Fitting a nanobody to the helix and strand edge of a DUF2249 domain

A binder at this site must accommodate exposed hydrocarbon, charged side chains and the backbone of a strand, all within a small area. The target is a DUF2249 domain-containing protein from Actinomycetota, and the binder is a nanobody, numbered sequentially along its chain. Every structure and effect described here comes from computational prediction, and none from measurement.

The target sequence is MSDATPIPLPESRGCGCSTPATGVPELDARLLPRAVRHAAVLGAFDAVPAGGALDLVTPHRPTPLLRQIAAKLDGQVSVVELEHGADEWRGRITREAVAG

The starting nanobody is QVQLQESGGGLVQAGGSLRLSCAVSGSFRSILATDWYRQAPGKQRELVASLEGPDDTEYADSVKGRFTITRDNAKNTVYLQMNSLKPEDTAVYYCHAMIEKPGPHYRLKFYWGQGTQVTVSS

This is the structural model for those sequences.
């Protein structure tokens, strides 16, 4: 073999093409003090751009909070439940890009 | 596709009663939570009543004791029984629902009805 064996790039693409698939931020509300939890989640979601998403982790399905977000955005959100176990609920909350 | 259709609104004299209905139709796995909102002219939409699960209800202070939210699971229909109506109850009433969609993933979507007018004459 030649002295310089080409070392292939470690990543498959070498570009930012995979960033949208790997860039969903996560907020573990279980780590937040109870007194500020609701406001912190709403504030974090306000920073999510249209078409973006936030992964939220809570002890159980946060139905009151999800309804508040949906009502605030006139239903322009959707949720994929990634896990709903006994002590962990994980949902991907997407801010819809187009008013429906 | 999921649709929420309100009905039962209309003109009623003060002290009267109406029952609003919200029929949920389309492709869905379950209705996880339902709400009734109302919006009077020039005012913000406000929560009137909410129902999560069989017995978990919540009401705005202004309607407690007069309004009752219920659900008929067999008909996928949510009701708002409105008694002792007052002119201040005049508004467009909207049904809002958190719906679990069918499929291999647990997807939740939120839907509004188109609204039904309630007018209470003095």
């Amino acid at each position: 073999m030649s002295d310089a064996t080409p070392i292939p790039l470690p990543e498959s693409r070498g570009c930012g093409c995979s960033t949208p698939a790997t860039g969903v931020p996560e907020l573990d509300a279980r780590l937040l003090p109870r007194a500020v939890r609701h406001a912190a989640v709403l504030g974090a979601f306000d920073a999510v751009p249209a078409g973006g998403a936030l992964d939220l982790v809570t002890p159980h399905r946060p139905t009151p909070l999800l309804r508040q977000i949906a009502a605030k955005l006139d239903g322009q959100v959707s949720v994929v439940e990634l896990e709903h176990g006994a002590d962990e609920w994980r949902g991907r909350i997407t801010r819809e890009a187009v008013a429906g | 596709q999921v649709q929420l259709q309100e009905s039962g609104g209309g003109l009623v004299q003060a002290g009267g009663s109406l029952r609003l209905s919200c029929a949920v139709s389309g492709s869905f796995r379950s209705i996880l939570a339902t709400d009734w909102y109302r919006q009077a002219p020039g005012k913000q939409r406000e929560l009137v009543a909410s129902l999560e699960g069989p017995d978990d209800t919540e009401y705005a202070d202004s309607v407690k004791g007069r309004f009752t939210i219920t659900r008929d699971n067999a008909k996928n229909t949510v009701y708002l029984q409105m008694n002792s109506l007052k002119p201040e109850d005049t508004a467009v009433y909207y049904c809002h629902a958190m719906i679990e969609k069918p499929g291999p993933h647990y997807r939740l979507k939120f839907y509004w009805g188109q609204g039904t007018q309630v007018t209470v004459s003095s």

Initially, the binder's CDR3 loop pairs with the target strand at Val79 and Glu81, and its Phe110 lies between that strand and a helix. Binder residues Asp35, Arg45 and Lys109 form salt bridges with target residues Arg67, Asp74 and Glu96, respectively. Each trial is compared with the reference, the best design up to that point.

Should the binder carry isoleucine in place of Arg107, proline in place of Leu108 and isoleucine in place of Phe110, its predicted affinity falls sharply. In the reference, these CDR3 residues cover the target's Val80, Val79 and Leu66, among others, whereas the variant has no reliable placement. Proline cannot donate a backbone hydrogen bond and may disturb the pairing with Val79, though the swaps cannot be judged separately.

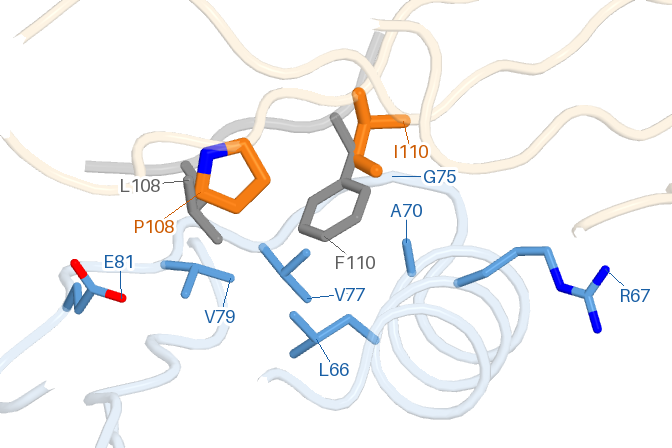
Isoleucine at 110 and proline at 108 near target Leu66, Val77 and Val79, with old side chains gray, new ones orange and the target blue. Only one of the repeated predictions is pictured each time, with dashes for its possible hydrogen bonds; the text goes by what most predictions agree on, which may be fewer bonds.

With asparagine in place of Arg29, the second variant is predicted to bind about as well as the reference. Neither side chain at this CDR1 position keeps a contact with the target, which probably explains the indifference.

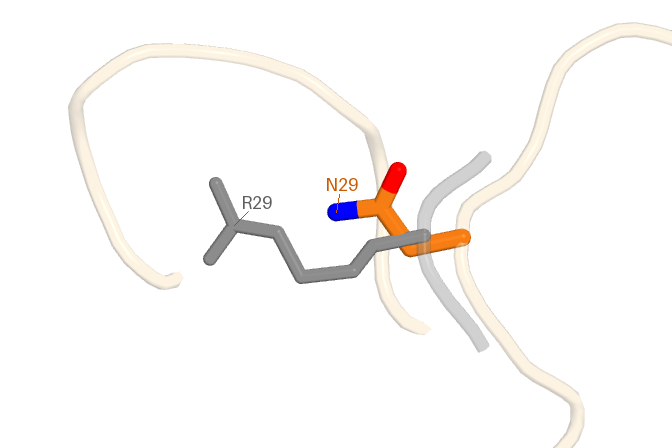
Asparagine in place of Arg29, with no target residue near enough to draw.

Putting asparagine in place of both Tyr106 and Leu108 compromises predicted affinity. The backbone hydrogen bonds survive, Asn108 gains a hydrogen bond to the target's Glu81, and binder Glu52 pairs with target Arg61. However, both swapped positions stop packing on Glu81, position 106 leaves target His84, and binder Met98 leaves target Thr63. The new polar contacts apparently do not repay the lost packing.

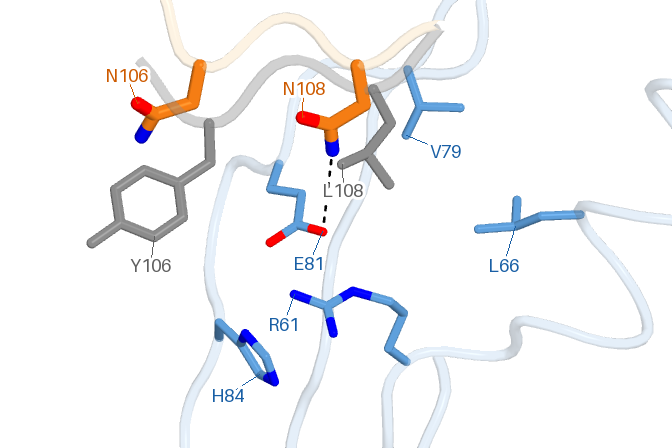
Asparagines at 106 and 108 beside target Val79, Glu81 and His84.

If the binder takes glycine in place of Leu32 and arginine in place of Asp35, both in CDR1, its computed affinity drops steeply. Leu32 only grazes the target's Arg61, while Asp35 pairs with Arg67. The variant cannot be placed with confidence; repulsion between the new arginine and Arg67 is plausible, but glycine may also loosen the loop.

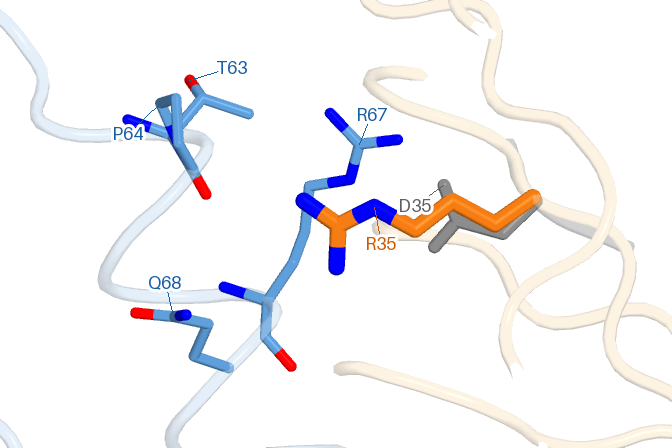
Arginine in place of Asp35, overlaid on the earlier design's pose near target Thr63, Pro64, Arg67 and Gln68.

The fifth variant, with proline in place of Tyr106 and isoleucine in place of Arg107, is a better predicted binder and becomes the reference. Pro106 keeps the backbone bond and packing with the target's Glu81 but loses His84. Ile107 merely brushes target Val79 and Val80, where arginine rested on Val80. These contacts do not explain the gain, although proline might stiffen the loop helpfully.

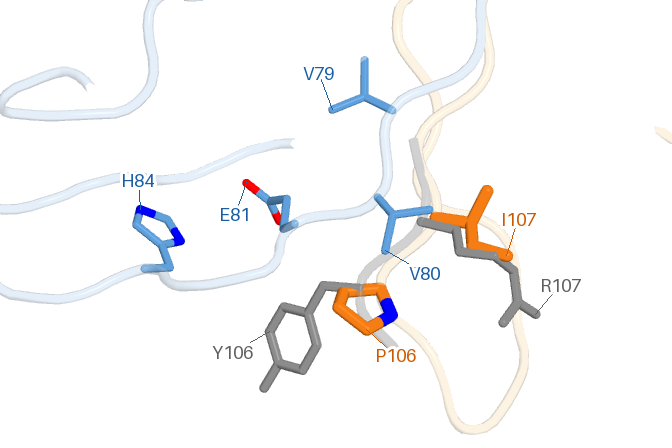
Proline at 106 and isoleucine at 107 alongside target Val79, Val80, Glu81 and His84.

Introducing serine in place of Asp35 and valine in place of His96 leaves modelled affinity about level. Serine gives up the salt bridge to the target's Arg67, and valine loses the histidine's light contact with the helix. Binder Tyr37, Arg45 and Met98 also lose contacts with target Ala71, Asp74 and Leu66, respectively. The Asp35 bridge thus seems dispensable in this combination, but the swaps are not kept.

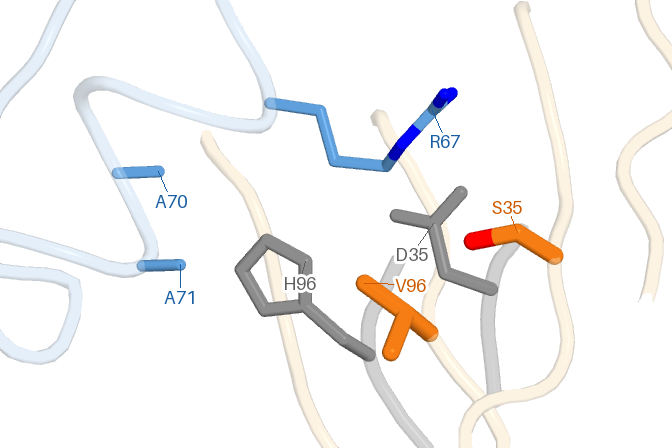
Serine at 35 and valine at 96 facing target Arg67, Ala70 and Ala71.

Given phenylalanine in place of Leu108, the binder's predicted affinity rises, and this design becomes the reference. The ring retains leucine's packing on the target's Val79 and Glu81, keeps the backbone bond, and also reaches Arg61. Since the swap stands alone, the gain is its own, probably because a broad aromatic face covers both valine and the long arginine side chain.

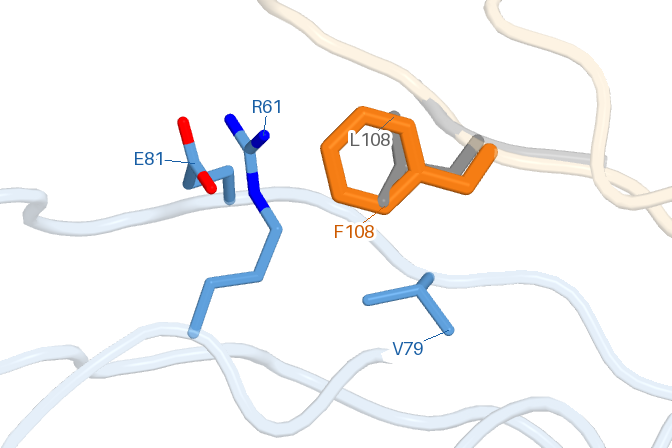
Phenylalanine in place of Leu108 among target Arg61, Val79 and Glu81.

A variant with valine in place of Lys101 and leucine in place of Pro104 is expected to match the reference roughly. Neither CDR3 position engages the target steadily before or after, so the added hydrocarbon presumably has nothing to cover. Binder His96 slips off target Ala70 without evident cost.

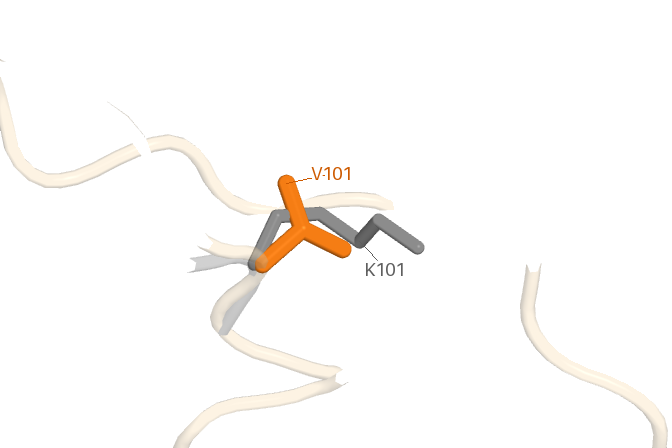
Valine in place of Lys101, with no target residue within drawing range.

Arginine in place of Glu52, in CDR2, weakens predicted binding. In the reference, the glutamate packs on the target's Thr63 and forms a salt bridge with Arg67. Arginine instead lies against target Pro64 and brings positive charge close to Arg67, so an attraction appears to have become a repulsion.

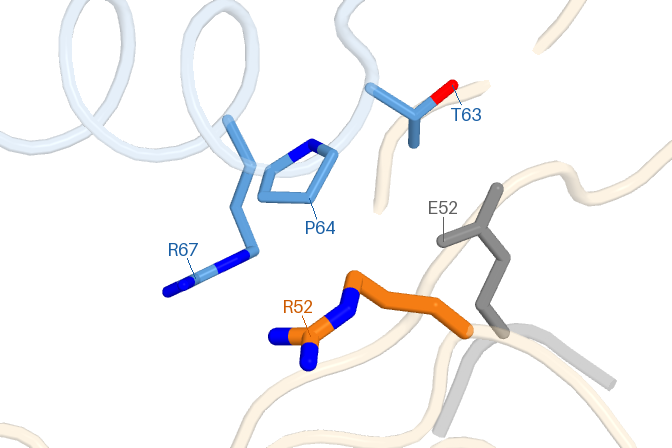
Arginine in place of Glu52 near target Thr63, Pro64 and Arg67.

Should glutamate stand in place of Phe110, computed affinity falls a long way. The ring normally sits among the target's Leu66, Arg67, Ala70, Val77 and Val79, and the variant finds no dependable binding position. Burying a carboxylate in this largely nonpolar hollow is likely to be costly, even with an arginine at its edge.

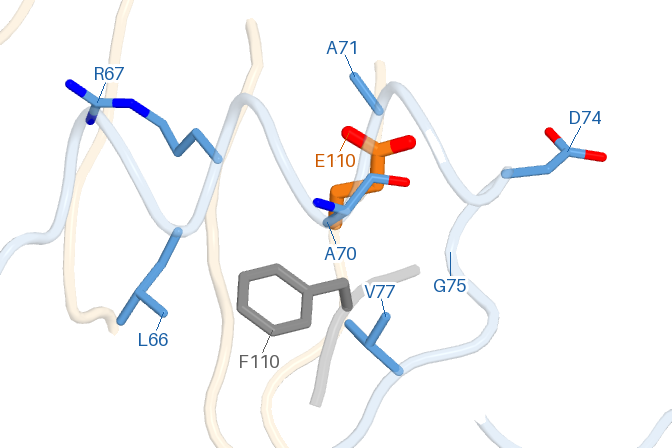
Glutamate in place of Phe110 amid target Leu66, Arg67, Ala70 and Val77.

The eleventh variant has asparagine in place of Asp35, aspartate in place of Ser50 and aspartate in place of Pro106, and is a far poorer predicted binder. The salt bridge to the target's Arg67 passes from position 35 to position 50 in CDR2. Asp106 keeps the backbone bond to target Glu81 but trades packing for a close approach of like charges. That repulsion is a reasonable suspect, though it is not tested alone.

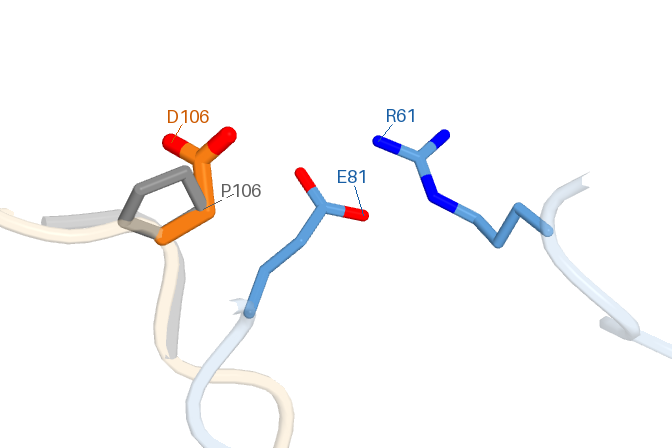
Aspartate in place of Pro106 with target Arg61 and Glu81.

Combining asparagine in place of Arg29, arginine in place of Gly103 and arginine in place of Lys109 has little effect on predicted affinity. Positions 29 and 103 remain without steady contacts. Arg109 reproduces the lysine's packing on target Ser78 and its salt bridge to Glu96, suggesting that either basic residue serves.

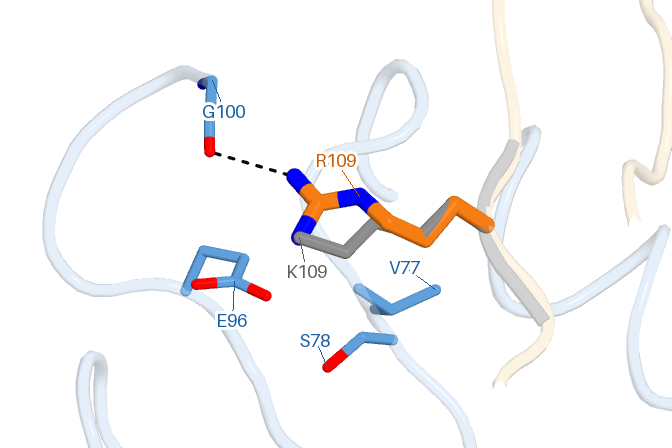
Arginine in place of Lys109 beside target Val77, Ser78 and Glu96.

When the binder has serine in place of Pro54, proline in place of Gly103 and threonine in place of Ile107, its modelled affinity rises, and all three swaps enter the reference. Positions 54 and 103 have no lasting target contact in either form. Where isoleucine only skimmed the strand, Thr107 pairs with the backbone of target Val79, hydrogen-bonds to the backbone of Glu81 and packs on that residue. Binder Pro106 shifts from Glu81 to target Ser78, which binder Lys109 leaves, and binder Leu32 settles on target Arg61. Closer strand pairing may explain the gain, but an indirect effect of the other swaps remains possible.

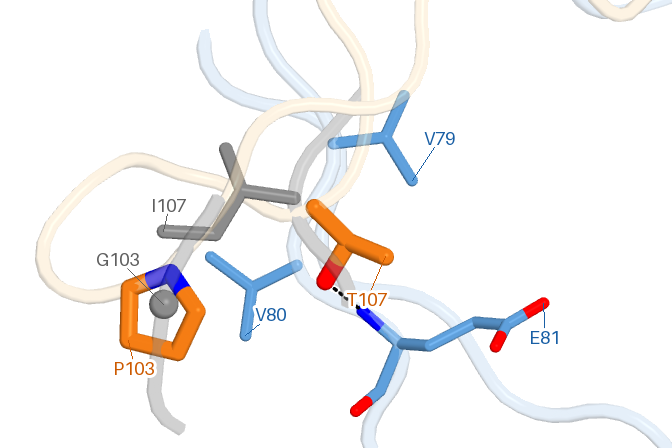
Threonine at 107 and proline at 103, shown with target Val79, Val80 and Glu81.

With isoleucine in place of Leu32, tyrosine in place of Asp35 and glutamine in place of Phe108, the next variant is predicted to bind much more weakly. Ile32 scarcely reaches the target's Arg61, and Tyr35 packs on Arg67 without a salt bridge. Gln108 holds target Val79 and hydrogen-bonds to Arg61, but no longer packs on Arg61 or Glu81. Other binder residues gain strand contacts, while Ala33, Tyr37 and His96 lose helix contacts. Both the missing ring and crowding by tyrosine could contribute.

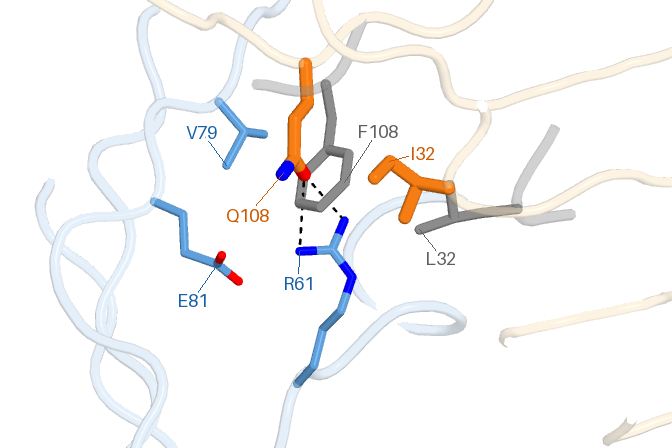
Glutamine at 108 and isoleucine at 32 near target Arg61, Val79 and Glu81.

Arginine in place of Glu52, together with valine in place of both Thr107 and Phe108, severely compromises computed affinity. The model gives no trustworthy arrangement, so the new contacts are unknown. The arginine is already unfavorable alone, and the valines remove a hydroxyl and a ring from positions that grip the target's Val79 and Glu81, which may compound the loss.

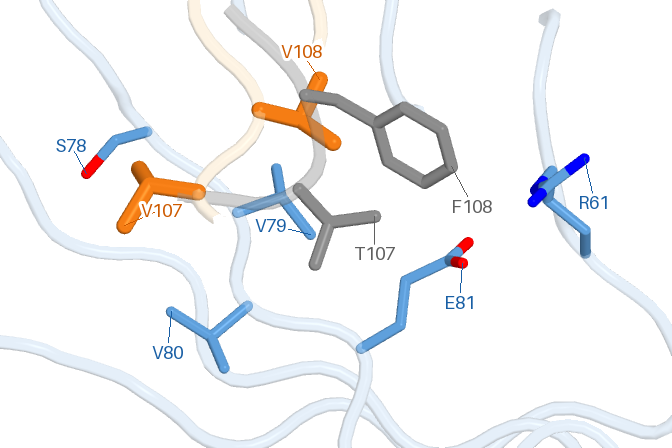
Valines at 107 and 108 along the target strand from Ser78 to Glu81, with Arg61 nearby.

Should the binder carry serine in place of Leu32, alanine in place of Asp35 and asparagine in place of Phe110, its expected affinity falls greatly. Ser32 loses the target's Arg61, Ala35 touches Arg67 without pairing charges, and Asn110 retains only Ala70 of the ring's partners. The emptied hollow is a likely cause, consistent with the glutamate trial, though the other swaps may share responsibility.

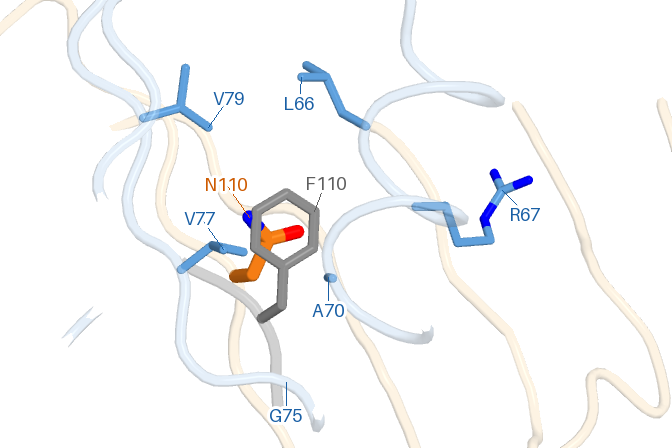
Asparagine in place of Phe110 facing target Leu66, Ala70, Val77 and Val79.

The best design overall comes from the thirteenth trial. It differs from the start at Ser54, Pro103, Pro106, Thr107 and Phe108, has a confidently modelled interface, and is predicted to bind far better.

Its sequence is QVQLQESGGGLVQAGGSLRLSCAVSGSFRSILATDWYRQAPGKQRELVASLEGSDDTEYADSVKGRFTITRDNAKNTVYLQMNSLKPEDTAVYYCHAMIEKPPPHPTFKFYWGQGTQVTVSS

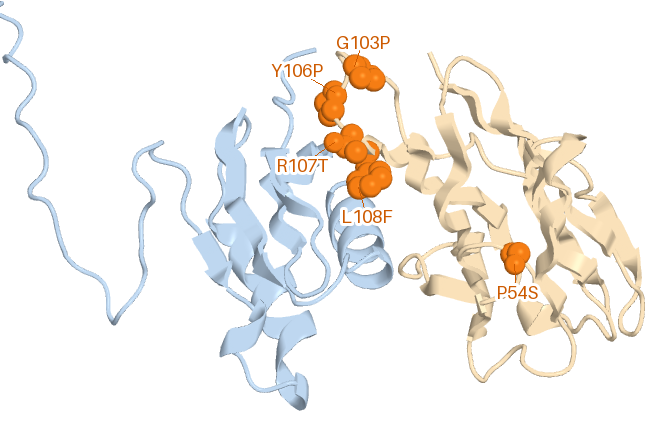
The final complex, with the target pale blue, the binder pale orange and side chains that differ from the start as orange spheres.

For this target, the predictions favor a CDR3 that pairs with the strand at Val79 and Glu81 and presents two aromatic rings. Binder Phe110 fills the hollow between helix and strand, and Phe108 spans target Arg61, Val79 and Glu81. Proline at binder position 106 and threonine at 107 suit this arrangement, although each arrives with other swaps. Near the target's Arg67, the predictions favor acidic side chains, with clearer evidence for binder Glu52 than for Asp35, which can give way to serine alongside valine at 96. Binder position 109 accepts lysine or arginine, and positions 29, 101 and 104 appear tolerant. The features to avoid are positive charge beside target Arg67, smaller or polar replacements for either ring and, less certainly, negative charge beside target Glu81.